Interviewer: The surface this binder covers is a set of strands, the loops beside them and a short helical stretch on a DUF806 family protein from Pediococcus. The target sequence is MSANALQKLIKNNLTGINAKNVYAFSINSGNVSLTDPVFLVTEILFSPSDYGGDQYNSMNEKLQVQIYYSDTTQINAEKLESDFLKLLKQNNYLVFDISGHEAVPETKTLVITYKFNHIKEI

The starting design, a 90-residue minibinder, is SDEEFILRLLQRILDAKDKDKKKVINEMFEEVKESGMSEELKILVGIMLDNLRSNDAEMIRFVAEKFYIANKKVYEKKEKEKKKKGGHHH

The predicted pose of the binder on its target:
Amino acid sequence: MSANALQKLIKNNLTGINAKNVYAFSINSGNVSLTDPVFLVTEILFSPSDYGGDQYNSMNEKLQVQIYYSDTTQINAEKLESDFLKLLKQNNYLVFDISGHEAVPETKTLVITYKFNHIKEI
Amino acid sequence: SDEEFILRLLQRILDAKDKDKKKVINEMFEEVKESGMSEELKILVGIMLDNLRSNDAEMIRFVAEKFYIANKKVYEKKEKEKKKKGGHHH
């Protein structure tokens, strides 16, 4: 549900990416392009800190987006990540955690992890 | 099939004790590397495994359940499509 909505937002609106490289949980045996960044969109389960009000719990969603870069990816990551955060903020996805770029030796990739609160208007 | 392999990996993660799930996931990367999947799919499965192990140990079960449900849904849809194409429509 929530991950699919964010997946569609990224696929349809973020420039300079390959829309086929944007995934939400289901990693289908689809055809990923290793020369483009890969986006994995997932959902974060409830935080106990959200108990402050019943309305806030029913209005808040927490989502995670990881962006993976291989050694063949030839995109300006700084610009992409800036555009990505701007797009999400414009759509009420408010970042609360950013991991920095970390190596994943097993896949020979570099990953950055973003976590968002999404506030849906009733 | 590749989809069945992915589902078996997720089931093994779910079956492991929560405190052992990260260890099980870490061991799976070599299994994926040695599999017969395409290099593209090996990367996607590796990305899924990396996502799973990045969670707190007590949360991996819930995230793995979501991966399992989503990937099983795709597998079942593909299996239904195979049956329709192979079925008699006369």

How does it sit on that surface?

Designer: Mainly through its third and fourth helices. Every structure and outcome here is computed, and none comes from measurement. Each candidate is compared with the template, meaning the best design so far.

Interviewer: Tell me whether Asn71→Asp, in the binder's fourth helix, leaves predicted binding better or worse.

Designer: Better, so this becomes the template. Asn71 hydrogen-bonds to the backbone of target Phe25 and Ile27. Asp instead bonds to Ser26 and the backbone of Ile27 and Asn28. A carboxylate accepts hydrogen bonds well, which may suit this loop, although a few contacts elsewhere disappear.

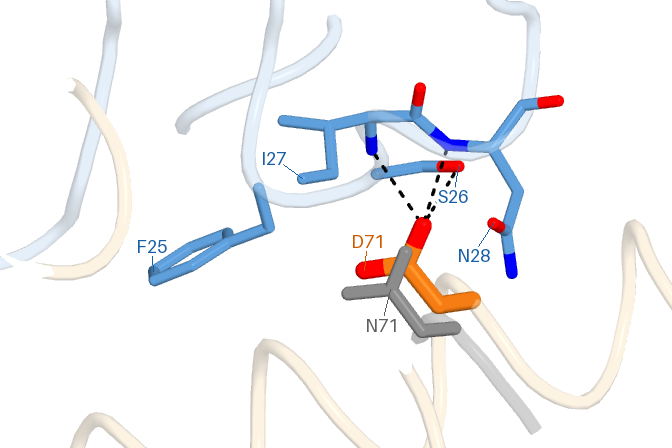
Asn71→Asp beside target Phe25, Ser26, Ile27 and Asn28, with the old side chain gray, the new one orange and target residues blue. Dashes in these pictures mark polar contacts in a single prediction; the text follows the consensus of the predictions, so the two can differ.

Interviewer: True or false: Leu44→Ile with Lys66→Ile would outperform the template.

Designer: False, it is predicted to underperform badly. In the third helix, Ile44 still meets target Tyr23 and Ile27. In the fourth, Ile66 keeps target Phe25 but cannot make the lysine's salt bridge to target Glu43. That loss is a plausible cause, though the two substitutions aren't separated.

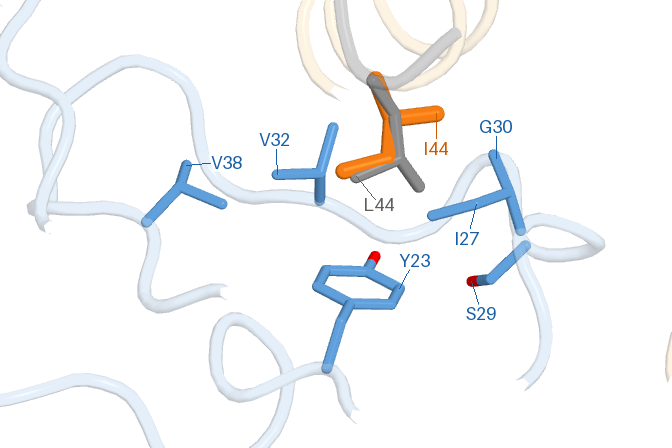
Leu44→Ile with target Tyr23, Ile27, Val32 and Val38.

Interviewer: Does Asp50→Asn, in the third helix, make the association less stable?

Designer: Yes, much less stable in the prediction. Both side chains hydrogen-bond to target Tyr68 and touch Val104. However, binder Arg53 loses its salt bridge to target Glu106, which pairs with binder Lys33 instead. The aspartate's charge may hold Arg53 in position or strengthen the bond to the tyrosine.

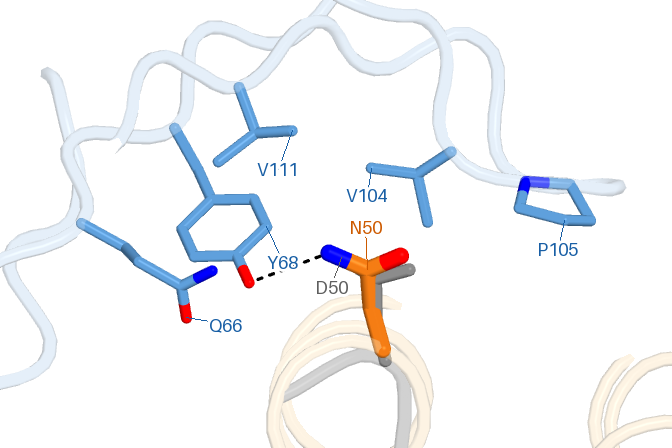
Asp50→Asn with target Gln66, Tyr68 and Val104.

Interviewer: Could Leu44→Trp with Phe62→Trp weaken the interaction?

Designer: Yes, it likely weakens it greatly. Trp44 adds target Ser26 and Val32 to the leucine's partners, and Trp62, in the fourth helix, adds target Glu43 to Leu45. Meanwhile binder Ile6 and Val45 lose target Ile27. One or both large rings may be crowding their neighbors out of place.

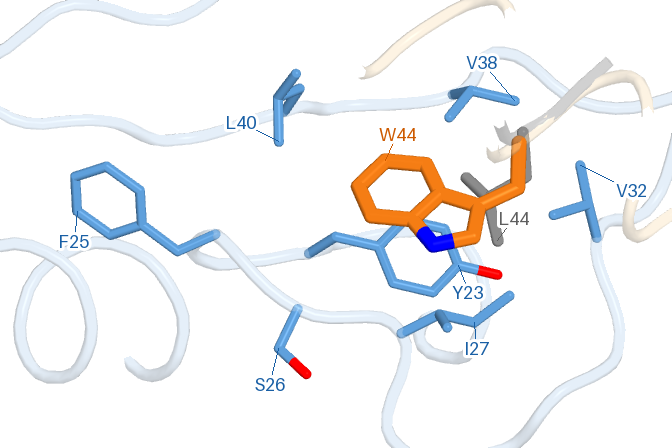
Leu44→Trp with target Tyr23, Ser26, Ile27 and Val32.

Interviewer: What's the binding outcome of Val63→Leu with Asp71→Asn?

Designer: A predicted improvement, and the new template. Val63, in the fourth helix, only grazes target Phe25, whereas the longer leucine rests against it. Asn71 resumes its original backbone hydrogen bonds. This is now the starting design with Leu63 as its only difference, which suggests that filling the space beside Phe25 helps.

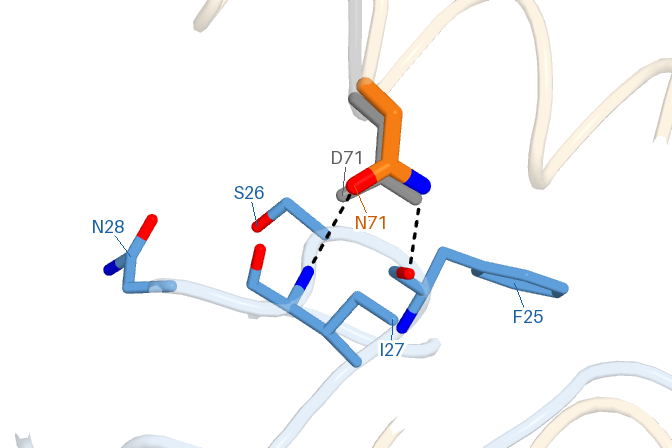
Asp71→Asn with target Phe25, Ser26, Ile27 and Asn28.

Interviewer: Is Arg53→Val with Phe62→Leu worth pursuing for binding?

Designer: No, it is expected to bind far worse. At the third helix, Arg53's salt bridge to target Glu106 goes, and valine finds no lasting partner. Leu62 keeps target Leu45 but loses Glu43, which the phenylalanine covers. Either loss could matter.

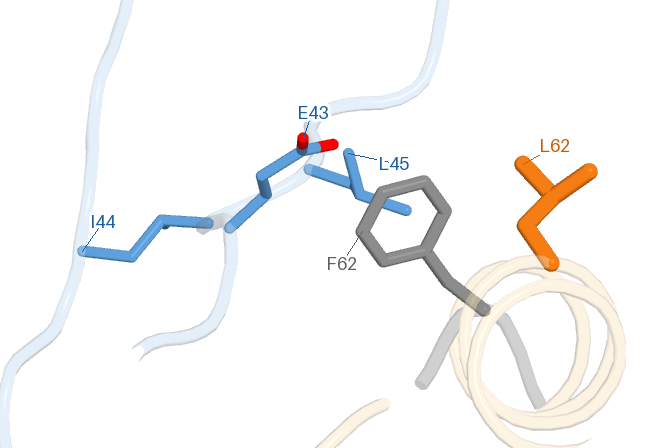
Phe62→Leu with target Glu43, Ile44 and Leu45.

Interviewer: Tell me whether Met59→Val, in the fourth helix, makes binding better or worse.

Designer: Worse, by the prediction. Methionine lies against target Ile44 and Leu45, while valine hardly reaches Leu45. A short, branched side chain probably can't span the distance to this loop.

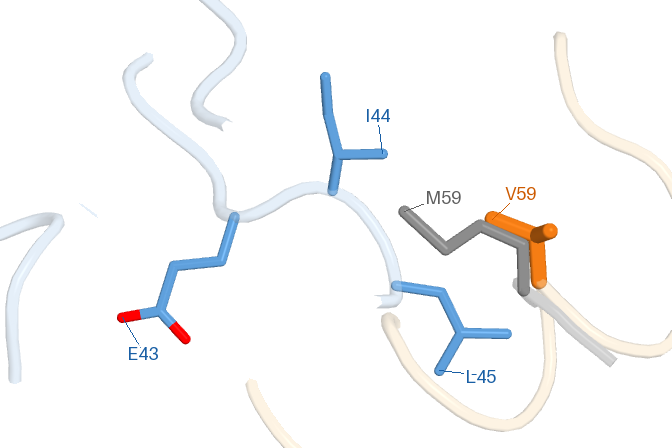
Met59→Val with target Glu43, Ile44 and Leu45.

Interviewer: True or false: Phe67→Leu with Asn71→Leu would beat the template.

Designer: False, it is predicted to fall far short. Phe67, in the fourth helix, spans target Phe25, Leu40 and Thr42. Leucine there keeps Phe25 but trades the strand residues for Ser26 and Ile27. Leu71's side chain cannot hydrogen-bond to the loop backbone. Packing and polar anchoring suffer together, so neither alone takes the blame.

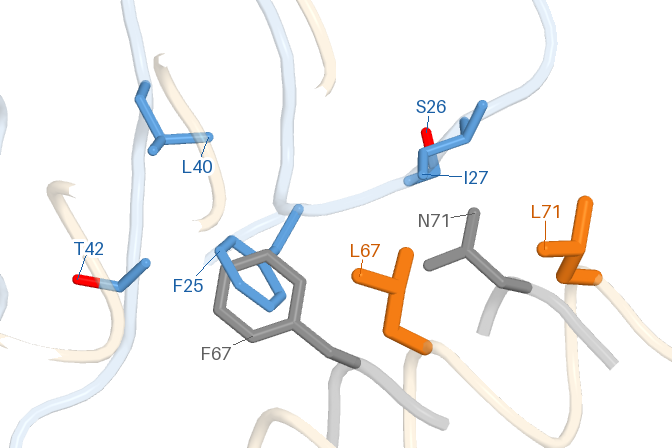
Phe67→Leu and Asn71→Leu with target Phe25, Ile27, Leu40 and Thr42.

Interviewer: Does Gly46→Met, in the third helix, destabilize the association?

Designer: No, modelled stability is about the same, so the template keeps glycine. Glycine scarcely meets target Thr107, and methionine contacts both it and Glu106. A flexible, greasy side chain may gain little against such polar partners.

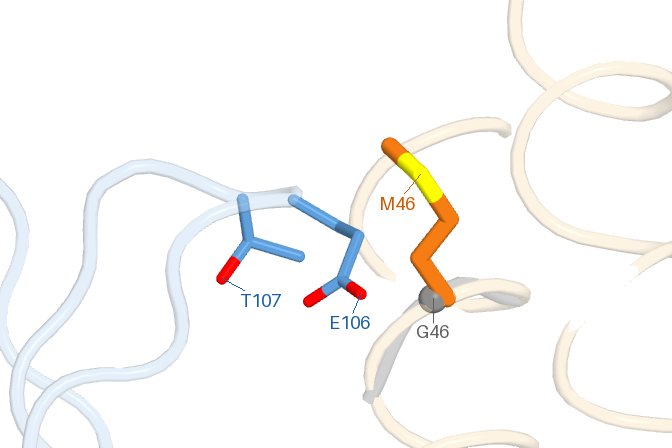
Gly46→Met with target Glu106 and Thr107.

Interviewer: Could Phe62→Leu on its own weaken the interaction?

Designer: Yes, it likely does. The phenylalanine covers target Glu43 and Leu45, while leucine merely brushes Leu45, Phe46 and Ser47. The broad ring seems to fit this patch better. The predicted drop is smaller than when Arg53→Val comes with it, which suggests the arginine contributes too.

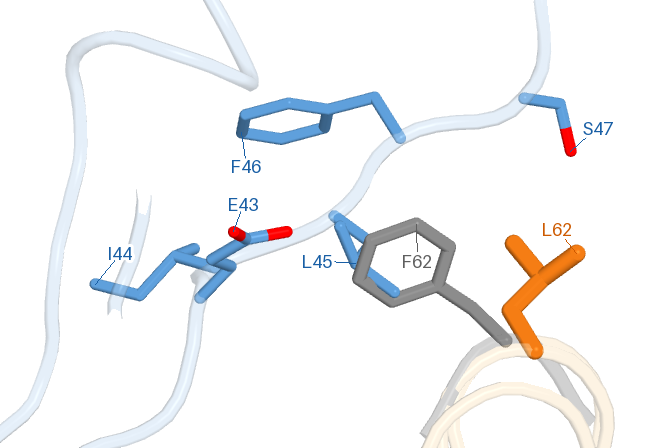
Phe62→Leu with target Glu43, Leu45, Phe46 and Ser47.

Interviewer: What's the outcome of Met48→Glu with Glu58→Tyr?

Designer: A large predicted reduction. Position 48, in the third helix, still contacts target Ile27, and position 58, in the fourth, still contacts target Leu45. But binder Leu63 loses Phe25, and Asn51 switches hydrogen-bond partners. Setting a charge against hydrophobic Ile27 may be costly, though I can't exclude the tyrosine.

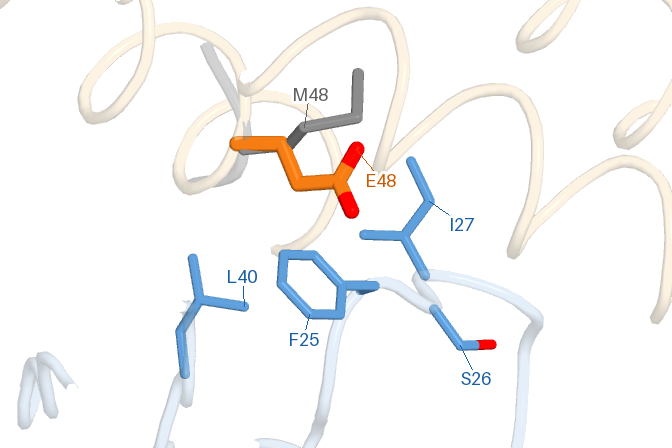
Met48→Glu with target Phe25, Ile27 and Leu40.

Interviewer: Is Phe67→Val worth pursuing?

Designer: No, its computed binding is far worse. Valine keeps target Phe25 but loses Leu40 and Thr42, and the salt bridge from binder Lys66 to target Glu43 disappears. Leucine also misses those strand residues, so the ring's reach from loop to strand is probably what counts.

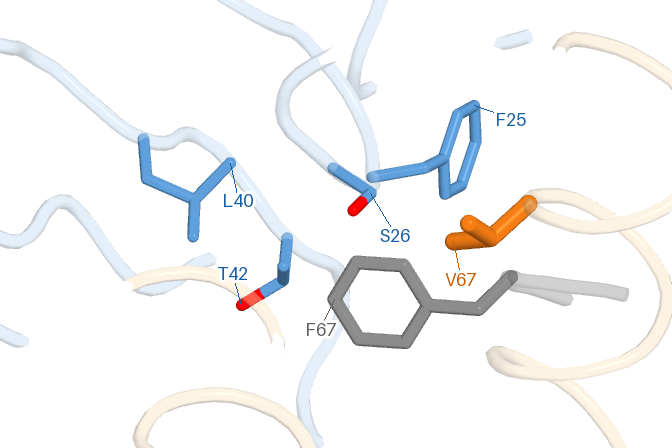
Phe67→Val with target Phe25, Leu40 and Thr42.

Interviewer: Tell me whether Ile43→Leu with Met59→Gln leaves binding better or worse.

Designer: Better in the prediction, and both go into the template. In the third helix, Leu43 keeps target Leu34 and gives up Thr107. Gln59 exchanges methionine's packing for a hydrogen bond to the backbone of target Leu45. Glutamine has similar reach with a polar tip, which may suit that loop, but either substitution could supply the gain.

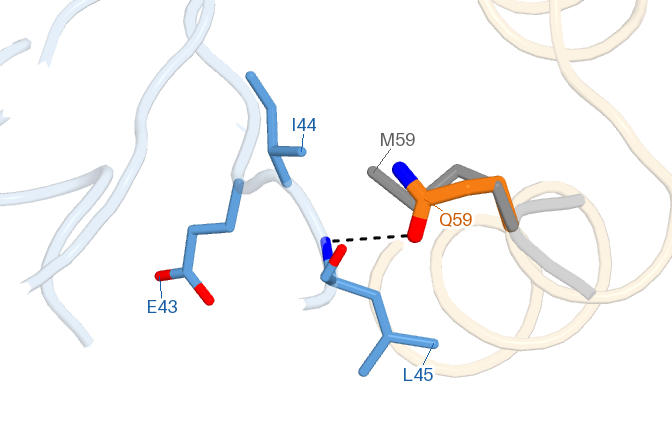
Met59→Gln with target Glu43, Ile44 and Leu45.

Interviewer: True or false: Asn51→Glu with Gln59→Met would outperform this template.

Designer: False, it is expected to underperform. Asn51, in the third helix, touches target Leu40 and hydrogen-bonds to Thr42 and Gln66. Glutamate keeps Leu40 and Gln66 but swaps Thr42 for Gln64. Met59 regains its packing and forfeits the backbone bond. The cost could lie in that bond, in the new charge, or in both.

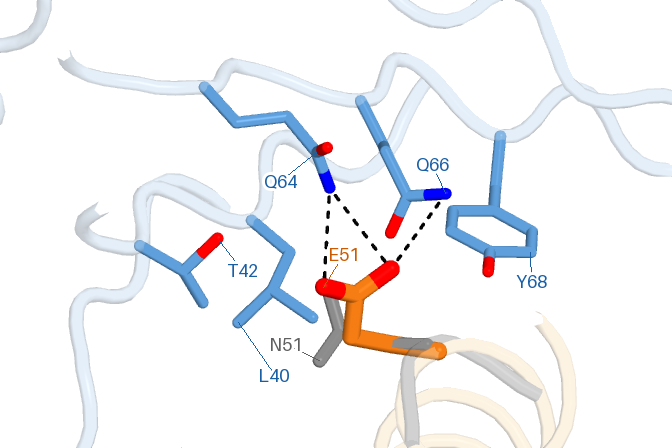
Asn51→Glu with target Leu40, Thr42, Gln64 and Gln66.

Interviewer: Does Glu58→Lys make the association less stable?

Designer: No, predicted stability is about the same, and Glu58 stays. Both side chains lie against target Leu45. That contact presumably uses their carbon stems, so reversing the charge matters little.

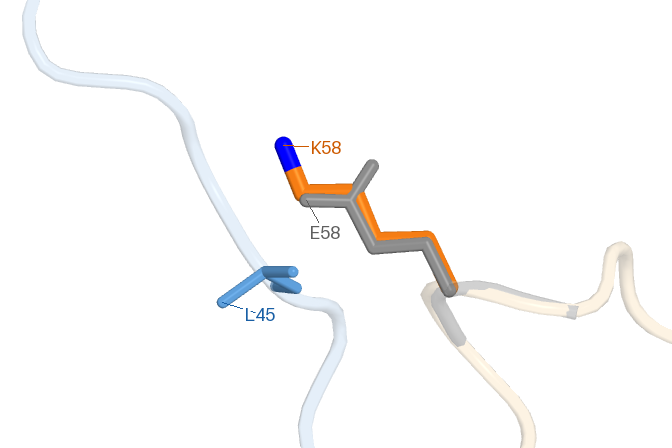
Glu58→Lys with target Leu45.

Interviewer: Could Glu3→Asn, in the first helix, weaken the interaction?

Designer: Unlikely; it should stay similar, and the template is unchanged. Glu3 touches target Asn28, while asparagine makes no consistent contact. This peripheral contact appears dispensable.

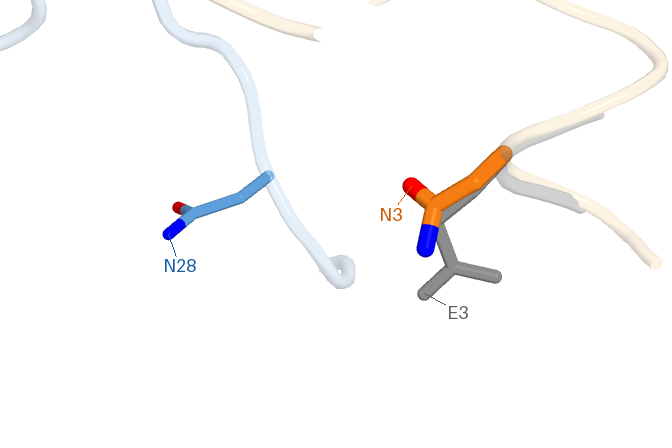
Glu3→Asn with target Asn28.

Interviewer: What's the binding outcome of Asn51→His?

Designer: A predicted reduction. Histidine keeps the asparagine's partners, target Leu40, Thr42 and Gln66, and adds a hydrogen bond to Gln64. The richer contacts don't explain the result. Perhaps this site prefers a compact amide, which would also fit the glutamate candidate.

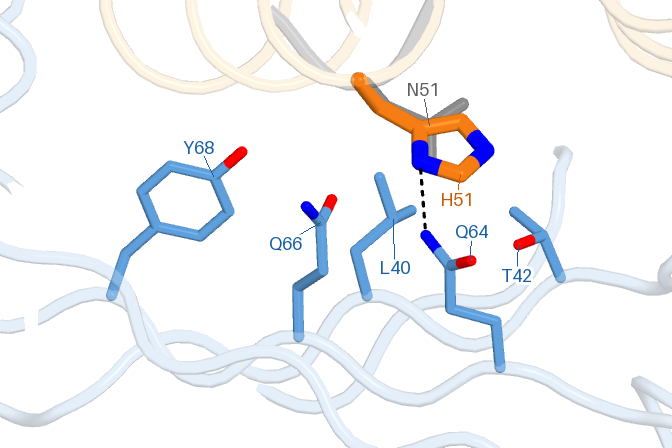
Asn51→His with target Leu40, Thr42, Gln64 and Gln66.

Interviewer: Is Glu58→Arg worth pursuing?

Designer: Not for binding, which is predicted to be essentially unchanged. Arginine rests against target Leu45 just as glutamate and lysine do, again suggesting that charge is unimportant here.

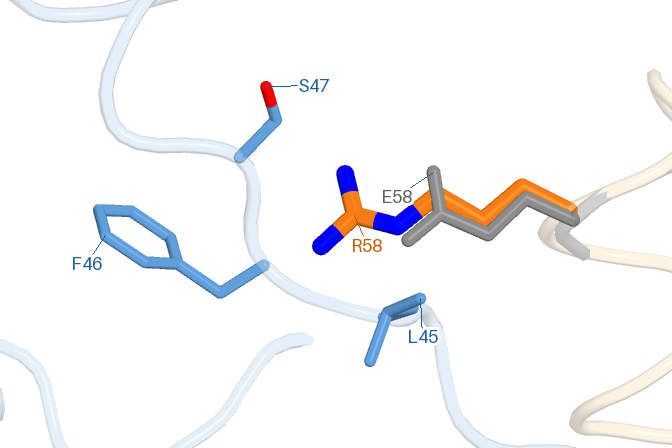
Glu58→Arg with target Leu45, Phe46 and Ser47.

Interviewer: Which design comes out best overall?

Designer: The template carrying Ile43→Leu, Met59→Gln and Val63→Leu, with the original Asn71. It is predicted to bind far better than the start, and its interface is modelled with confidence. Its sequence is SDEEFILRLLQRILDAKDKDKKKVINEMFEEVKESGMSEELKLLVGIMLDNLRSNDAEQIRFLAEKFYIANKKVYEKKEKEKKKKGGHHH

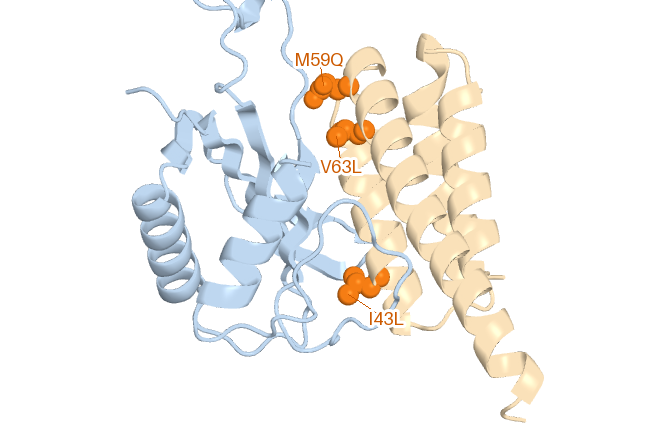
The final complex, with the target pale blue, the binder pale orange and side chains that differ from the start as orange spheres.

Interviewer: What does this target want from a binder?

Designer: The predictions favor hydrophobic cover for the target's Phe25 and Ile27 loop and the adjoining strands. On the binder, that means phenylalanine at 67 to reach Leu40 and Thr42, and leucine at 63 against Phe25. Leu44, Ile47 and Met48 complete that patch, while Phe62 covers target Leu45.

Around it they favor well-placed polar groups: Asp50 at target Tyr68, Asn51 at Thr42 and Gln66, and asparagine or aspartate at 71 against the loop backbone. Arg53 and Lys66 meet the target's acidic Glu106 and Glu43. Position 59 seems to need reach, with glutamine favored in combination with Leu43. Positions 3, 46 and 58 tolerate the single substitutions tried, without gain.

The predictions argue against shrinking 59, 62 or 67, neutralizing Asp50 and enlarging Asn51. On the weaker evidence of paired substitutions, they also argue against removing the salt bridges, placing a charge at 48, making 71 hydrophobic and putting tryptophans at 44 and 62.